Client: How can an antibody grip a site that mixes a basic loop, acidic residues and exposed leucines? The target is a carrier domain-containing protein from Actinomycetes, possibly just one domain of it.

Target: MSTRTPEEIRESLLTLLGGIKRRDVRAALDDDDNFMRALHLDSLDAVELTVQLGAEFGFEFGTEDEDLDALQSLSALTALVAKRAAA

Starting Fv: VH: EVQLVQSGAEVKKPGASVKVSCKASGYTSIIEYIYWVRQAPGQGLEWIGEILLIFLDTNFNEKFKSRATLTVDTSTSTAYLELSSLRSEDTAVYYCARGSGWEYWGQGTLVTVSS VL: DIQMTQSPSSLSASVGDRVTITCKASQNVYSDLAWFQQKPGKAPKGLIYSGDRLQSGVPSRFSGSGSGTDFTLTISSLQPEDFATYYCQQTYSLSITFGQGTKVEIK

The predicted pose of the binder on its target:
């Protein structure tokens, strides 16, 4: 089973964020944007994102201290997902 | 189920500072914003700024950026707005809010600035 | 900043009337628009979020519609408790802005 590339992970994340915001978010973000600020994600949106991450990538988000730090940017979240998928 | 209780009314002179508190009770989350808004007498609502609890990252209305400070004491579940260099046009009711769609609001804090 | 312009600034209506309030954004805010109700001496109360989503506990006579730049709050049958000032708000930009308000008064 091949692992997803960072770019494939990024695209999946953009799709999840688009679902939460009910619009295409790609034009509003680049890899290092603070997507919570840029998209004004509230606490319910953030919880929805963590649930969707678990469903999409098969790991439980929020069990490690570093998980919450990954919410800083799209690139940080991509890296976290890549790290967890390799484990 | 969240209640927001704000500090009491304040009377200040021009040039002073004020610090308004907003204490939360009930369920709260660090993946959440606390918003600050004011309303001058007979006027509409004006957003001052917000703080994202998980990173303590702030964002301000440019009008207030040089004079406003937002902080949180997590041990007491209390957020603070400090506004410095007060002027008479800063006379307003100050509100805190939080939750999805700004569901929860404090009762408001009247700040009166008069010489 | 994105300007939010409400129309009308005030209106007079009777119990049972259908009331329509509009909010126009100076640029596209997609569906990042909310509606609030405020009574004198009280904090605002959320009615609608995300353009058309009813906040918990808000009566179904309230509805929101629109997207992009043009939004509408509708009260299908005005009740005595609905006489208040209503505000729209956009949260699309990092600088959150409100409309100037619409006062709904007893005719």
């Amino acid at each position: 089973m091949s692992t997803r590339t960072p770019e494939e992970i990024r695209e999946s994340l953009l799709t999840l964020l688009g679902g939460i915001k009910r619009r295409d978010v790609r034009a509003a973000l680049d890899d290092d944007d603070n997507f919570m600020r840029a998209l004004h994600l509230d606490s319910l949106d953030a919880v929805e994102l963590t649930v969707q991450l678990g469903a999409e990538f098969g790991f439980e988000f929020g069990t490690e201290d570093e998980d919450l730090d990954a919410l800083q940017s799209l690139s940080a979240l991509t890296a976290l997902v890549a790290k967890r998928a390799a484990a | 189920e969240v209640q927001l209780v704000q500090s009491g009314a304040e009377v200040k002179k021009p040039g002073a500072s004020v610090k308004v508190s907003c204490k939360a009770s009930g369920y709260t989350s660090i993946i959440e914003y606390i918003y600050w808004v004011r309303q001058a007498p007979g006027q509409g609502l004006e957003w001052i700024g917000e703080i994202l609890l998980i990173f303590l990252d702030t964002n301000f209305n440019e009008k207030f950026k040089s004079r406003a400070t937002l902080t949180v004491d997590t041990s007491t579940s209390t957020a603070y707005l400090e506004l410095s260099s007060l002027r008479s046009e800063d006379t307003a009711v100050y509100y805190c809010a939080r939750g999805s769609g700004w569901e929860y609001w404090g009762q408001g804090t009247l700040v009166t600035v008069s010489s | 900043d994105i300007q939010m312009t409400q129309s009308p600034s005030s209106l007079s209506a009777s119990v049972g009337d259908r009331v329509t309030i509009t909010c126009k954004a100076s640029q596209n805010v997609y569906s990042d628009l909310a509606w609030f109700q405020q009574k004198p001496g009280k904090a605002p109360k959320g009615l609608i979020y995300s353009g058309d989503r009813l906040q918990s506990g808000v009566p179904s006579r309230f509805s929101g519609s629109g997207s992009g730049t043009d939004f509408t709050l509708t009260i299908s049958s005005l009740q005595p408790e609905d006489f208040a000032t209503y505000y729209c708000q956009q949260t699309y930009s990092l600088s959150i802005t409100f409309g100037q308000g619409t006062k709904v008064e007893i005719k």

Consultant: It must accommodate charged and greasy groups close together. All structures and binding outcomes here are computed, not measured. Numbering is sequential along each chain; antibody residues carry VH or VL, and unmarked residues are the target's.

Client: VH Y33, in CDR-H1, hydrogen-bonds to the backbone of M36. What does VH Y33W do?

Consultant: It is predicted to boost binding and is carried forward. The tryptophan rests against R37 and hydrogen-bonds to the L41 backbone, so its broad ring and NH probably fit this surface better. VH I31 gains a backbone hydrogen bond with S43, although VH E32 loses contact with that serine.

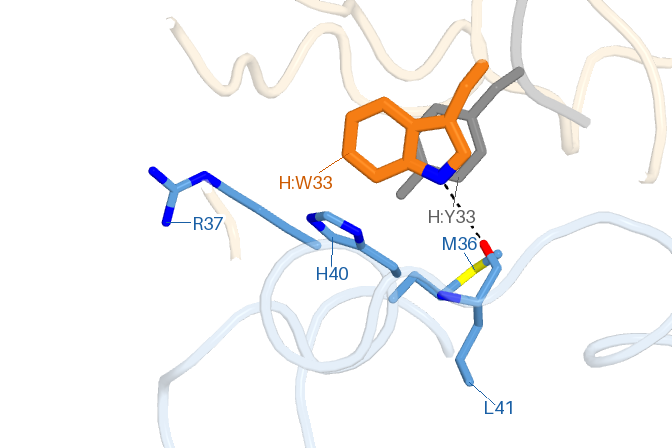
VH Y33W is shown with the old side chain gray, the new one orange, and target M36, R37, H40 and L41 blue. In every panel, a dashed line is a polar contact in that particular model; a bond that most other predictions lack is treated as absent in the text.

Client: In CDR-L3, VL L94 now lies against A38 and H40. What about VL L94F?

Consultant: Predicted affinity holds steady. The ring touches A38 but not H40, and its extra bulk seems to add nothing.

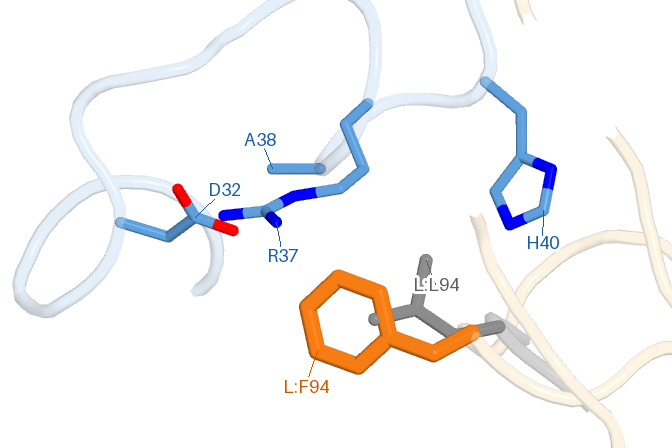
VL L94F appears with target D32, R37, A38 and H40.

Client: VH D57, in CDR-H2, hydrogen-bonds to N34 and touches R37. How does VH D57A fare?

Consultant: The modelled interface is about as good. Alanine still touches R37, and the lost hydrogen bond appears dispensable.

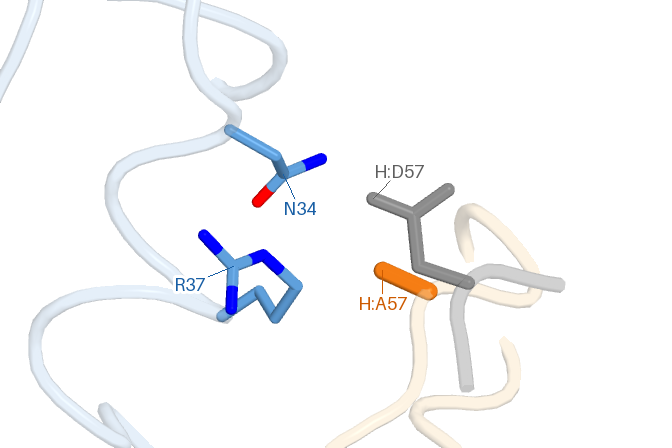
VH D57A sits beside target N34 and R37.

Client: VH I31, in CDR-H1, contacts M36 and bonds backbone to backbone with S43. And VH I31F?

Consultant: Expected binding hardly moves. Phenylalanine keeps that bond and reaches A46, L68 and L71, so extra contacts need not bring a gain.

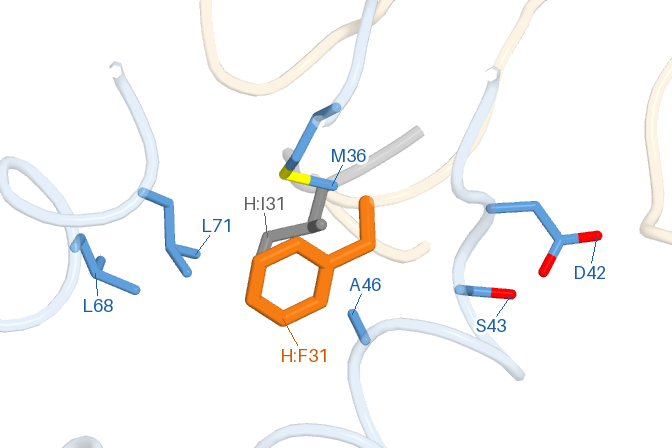
VH I31F is drawn with target M36, D42, S43, A46, L68 and L71.

Client: VL D32, in CDR-L1, forms salt bridges with K21 and R23. What happens with VL D32W?

Consultant: Predicted affinity falls sharply. No reliable bound arrangement emerges, so crowding by the large ring is only a guess.

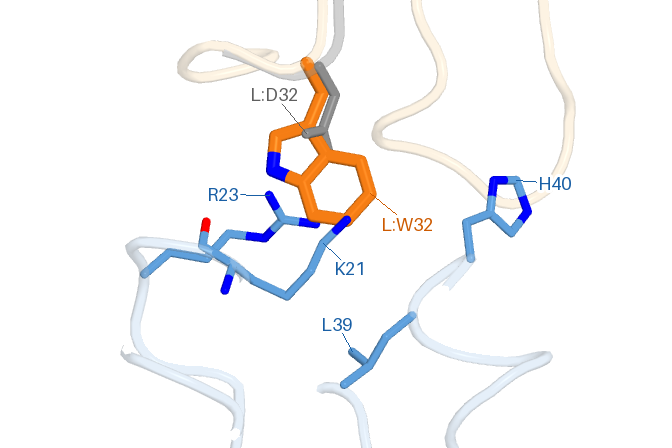
VL D32W is overlaid on the earlier design's pose near target K21, R23, L39 and H40.

Client: Its neighbour VL S31 has no consistent target contact. What does VL S31F give?

Consultant: The modelled interface improves, making this the best design so far. Phenylalanine lies against R22, which also gains a backbone hydrogen bond with VL S50 and a salt bridge with VL D52, while VL Y49 meets L44. The ring may steady the arginine for its other partners.

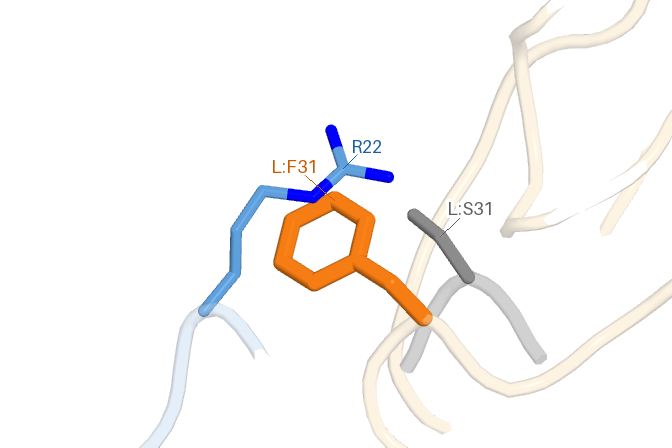
VL S31F appears beside target R22.

Client: VH Y35, in CDR-H1, only grazes D42. What about VH Y35H?

Consultant: Predicted binding is much the same. Histidine makes no lasting contact, and there is probably little to lose here.

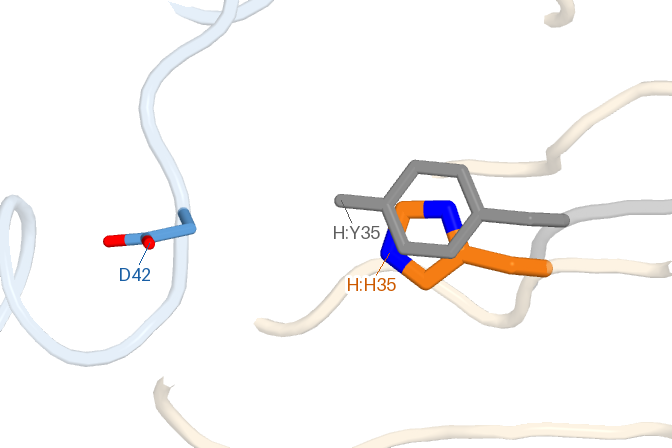
VH Y35H is shown with target D42.

Client: VL R53, in CDR-L2, puts a positive charge near R22. How does VL R53K compare?

Consultant: It leaves predicted affinity level. Lysine is also positive and stays nearby, so any repulsion presumably persists.

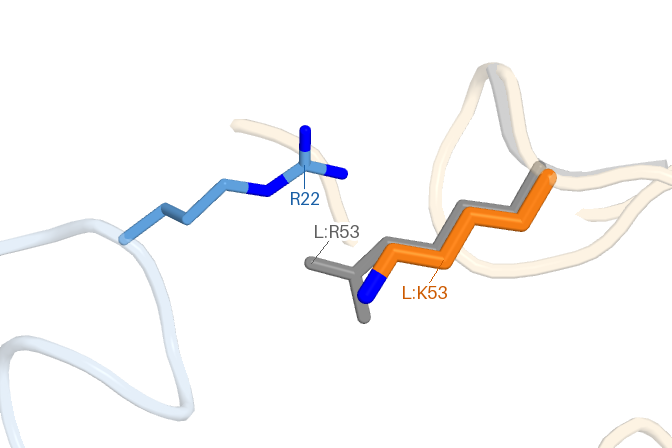
VL R53K is drawn near target R22.

Client: VL T91, in CDR-L3, makes a backbone hydrogen bond to H40. What follows from VL T91M?

Consultant: The modelled interface neither improves nor deteriorates. Methionine retains the bond and adds packing against H40, to no evident benefit.

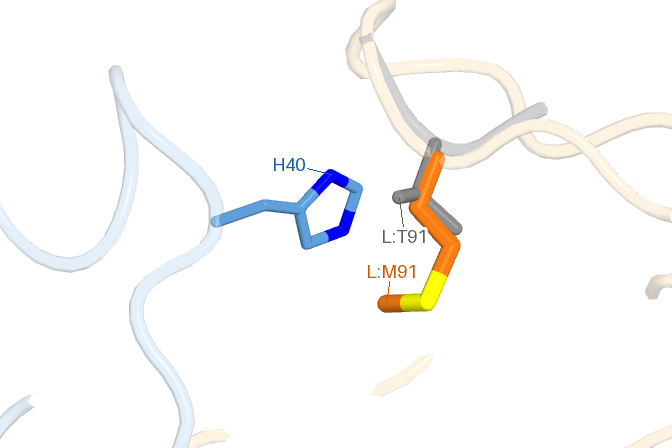
VL T91M sits beside target H40.

Client: And VL T91L, replacing that same H40-bonded threonine?

Consultant: Again, predicted binding is about equal. The bond survives with all three residues, as suits a backbone interaction.

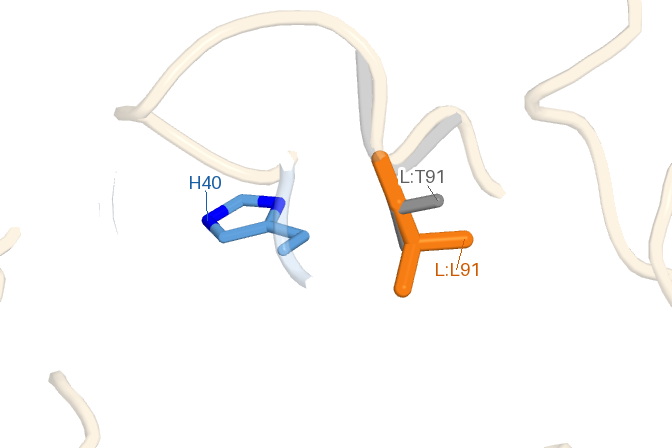
VL T91L appears with target H40.

Client: VL S50, in CDR-L2, has its backbone hydrogen bond to R22. What does VL S50I do?

Consultant: This mutation is predicted to diminish binding. Isoleucine merely brushes R22, and the bond disappears, as does one between VH S100 and D42. A bulkier, branched side chain may prevent close approach.

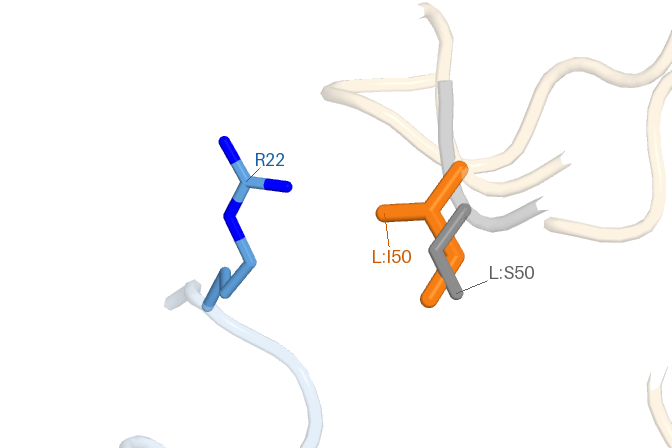
VL S50I is shown near target R22.

Client: VH L52, in CDR-H2, rests on M36. How about VH L52M?

Consultant: Computed affinity stays about where it is. Methionine also rests on M36, apparently an adequate nonpolar substitute.

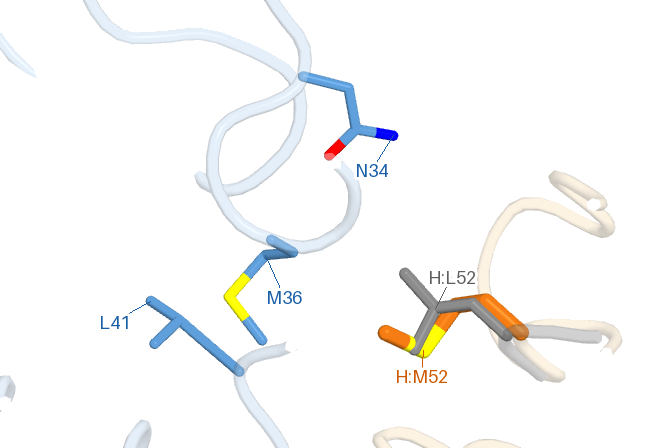
VH L52M is drawn with target N34, M36 and L41.

Client: VH D57 still bonds to N34 and touches R37. What about VH D57E?

Consultant: Little changes in predicted binding. Glutamate touches both and forms a salt bridge with R37, while VH N59 gains a hydrogen bond to H40. Since alanine is also tolerated, charge here seems unimportant.

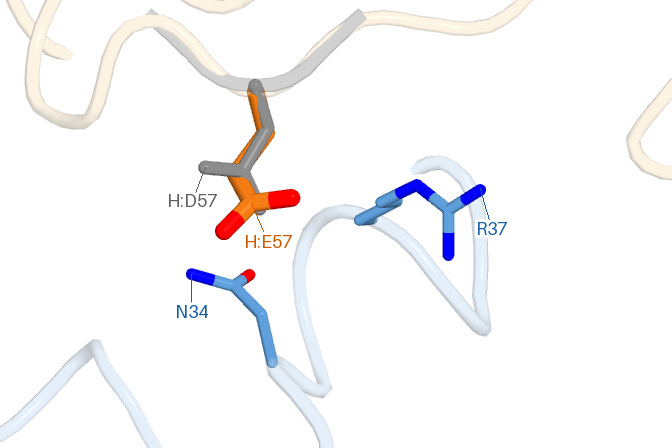
VH D57E appears beside target N34 and R37.

Client: With VL F31 next door, VL D32 still pairs with K21 and R23. How does VL D32W fare in this setting?

Consultant: The modelled interface deteriorates badly. This variant cannot be placed reliably either, suggesting that the neighbouring ring does nothing to accommodate tryptophan.

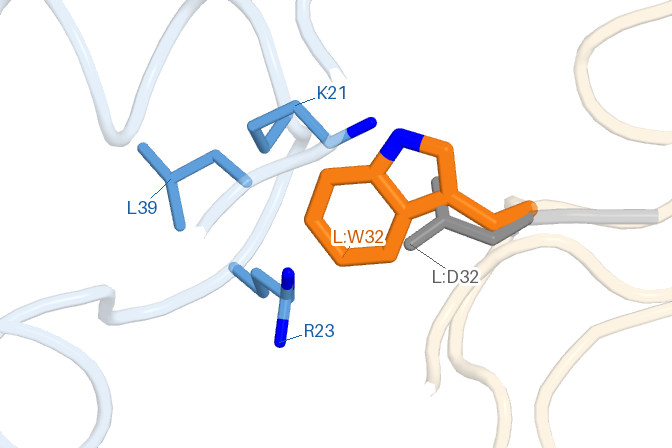
VL D32W is superimposed on the earlier design's pose with target K21, R23 and L39.

Client: Returning to VH L52 and its contact with M36, what does VH L52R do?

Consultant: Predicted affinity falls steeply. Arginine hydrogen-bonds to N34 instead of covering M36, the antibody shifts, and VH W33 loses contact with H40. A long, charged side chain probably suits this nonpolar spot poorly.

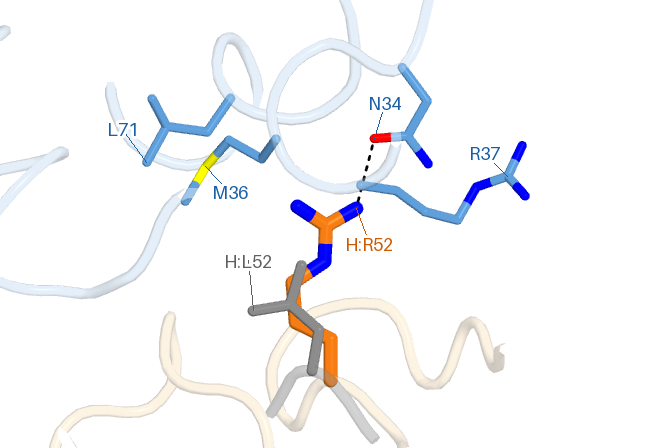
VH L52R is shown with target N34, M36, R37 and L71.

Client: What if VL D32, with its salt bridges to K21 and R23, takes the mutation VL D32T?

Consultant: Predicted affinity rises, and the mutation is kept. Threonine only skims K21, but VL Y30 now touches D24, and VL Y92 gains a hydrogen bond to D24 and a backbone one to R23. The VH N59 bond to R37 and the VL Y49 contact with L44 drop away. A small neutral residue may let the nearby loops settle in a way that outweighs the lost salt bridges.

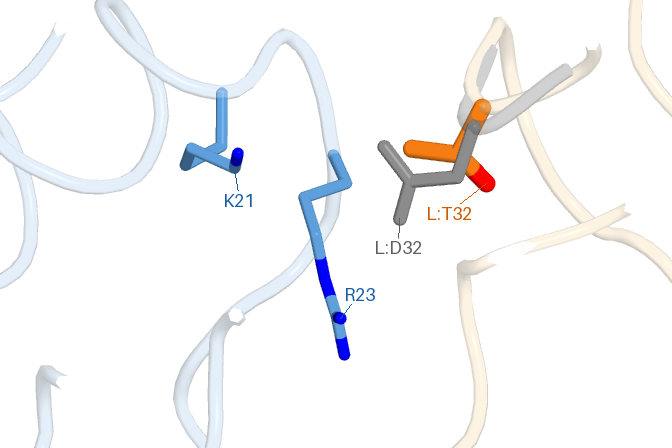
VL D32T sits beside target K21 and R23.

Client: Which design is best overall?

Consultant: The one combining VH Y33W, VL S31F and VL D32T. It is predicted to bind far better than the start, with a confidently modelled interface.

Final Fv: VH: EVQLVQSGAEVKKPGASVKVSCKASGYTSIIEWIYWVRQAPGQGLEWIGEILLIFLDTNFNEKFKSRATLTVDTSTSTAYLELSSLRSEDTAVYYCARGSGWEYWGQGTLVTVSS VL: DIQMTQSPSSLSASVGDRVTITCKASQNVYFTLAWFQQKPGKAPKGLIYSGDRLQSGVPSRFSGSGSGTDFTLTISSLQPEDFATYYCQQTYSLSITFGQGTKVEIK

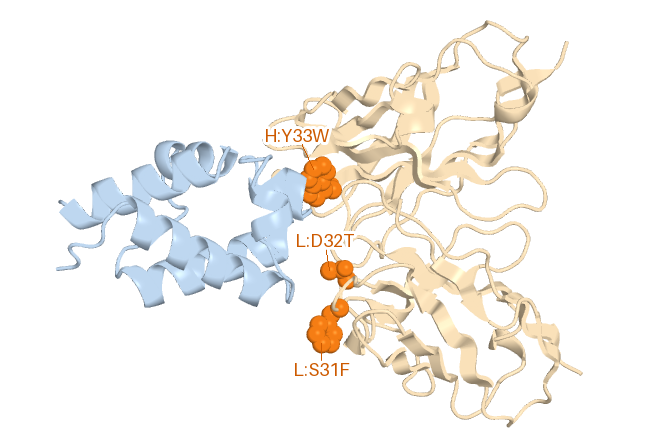
The whole complex shows the target pale blue, the antibody pale orange, and side chains that differ from the start as orange spheres.

Client: So what does this target want from a binder?

Consultant: The predictions favor tryptophan at VH 33, against R37, H40 and D42; phenylalanine at VL 31, against R22; and threonine over aspartate at VL 32, despite the basic residues opposite. They also favor nonpolar leucine or methionine at VH 52, on M36, and a small serine at VL 50.

VH E50 bonds to H40, and VH I54 and VH F55 cover L68 and L71 respectively, though no variant tests them. VH 31, VH 35, VH 57, VL 53, VL 91 and VL 94 tolerate the substitutions tried, without gain. The predictions argue against tryptophan at VL 32, arginine at VH 52 and, less strongly, isoleucine at VL 50.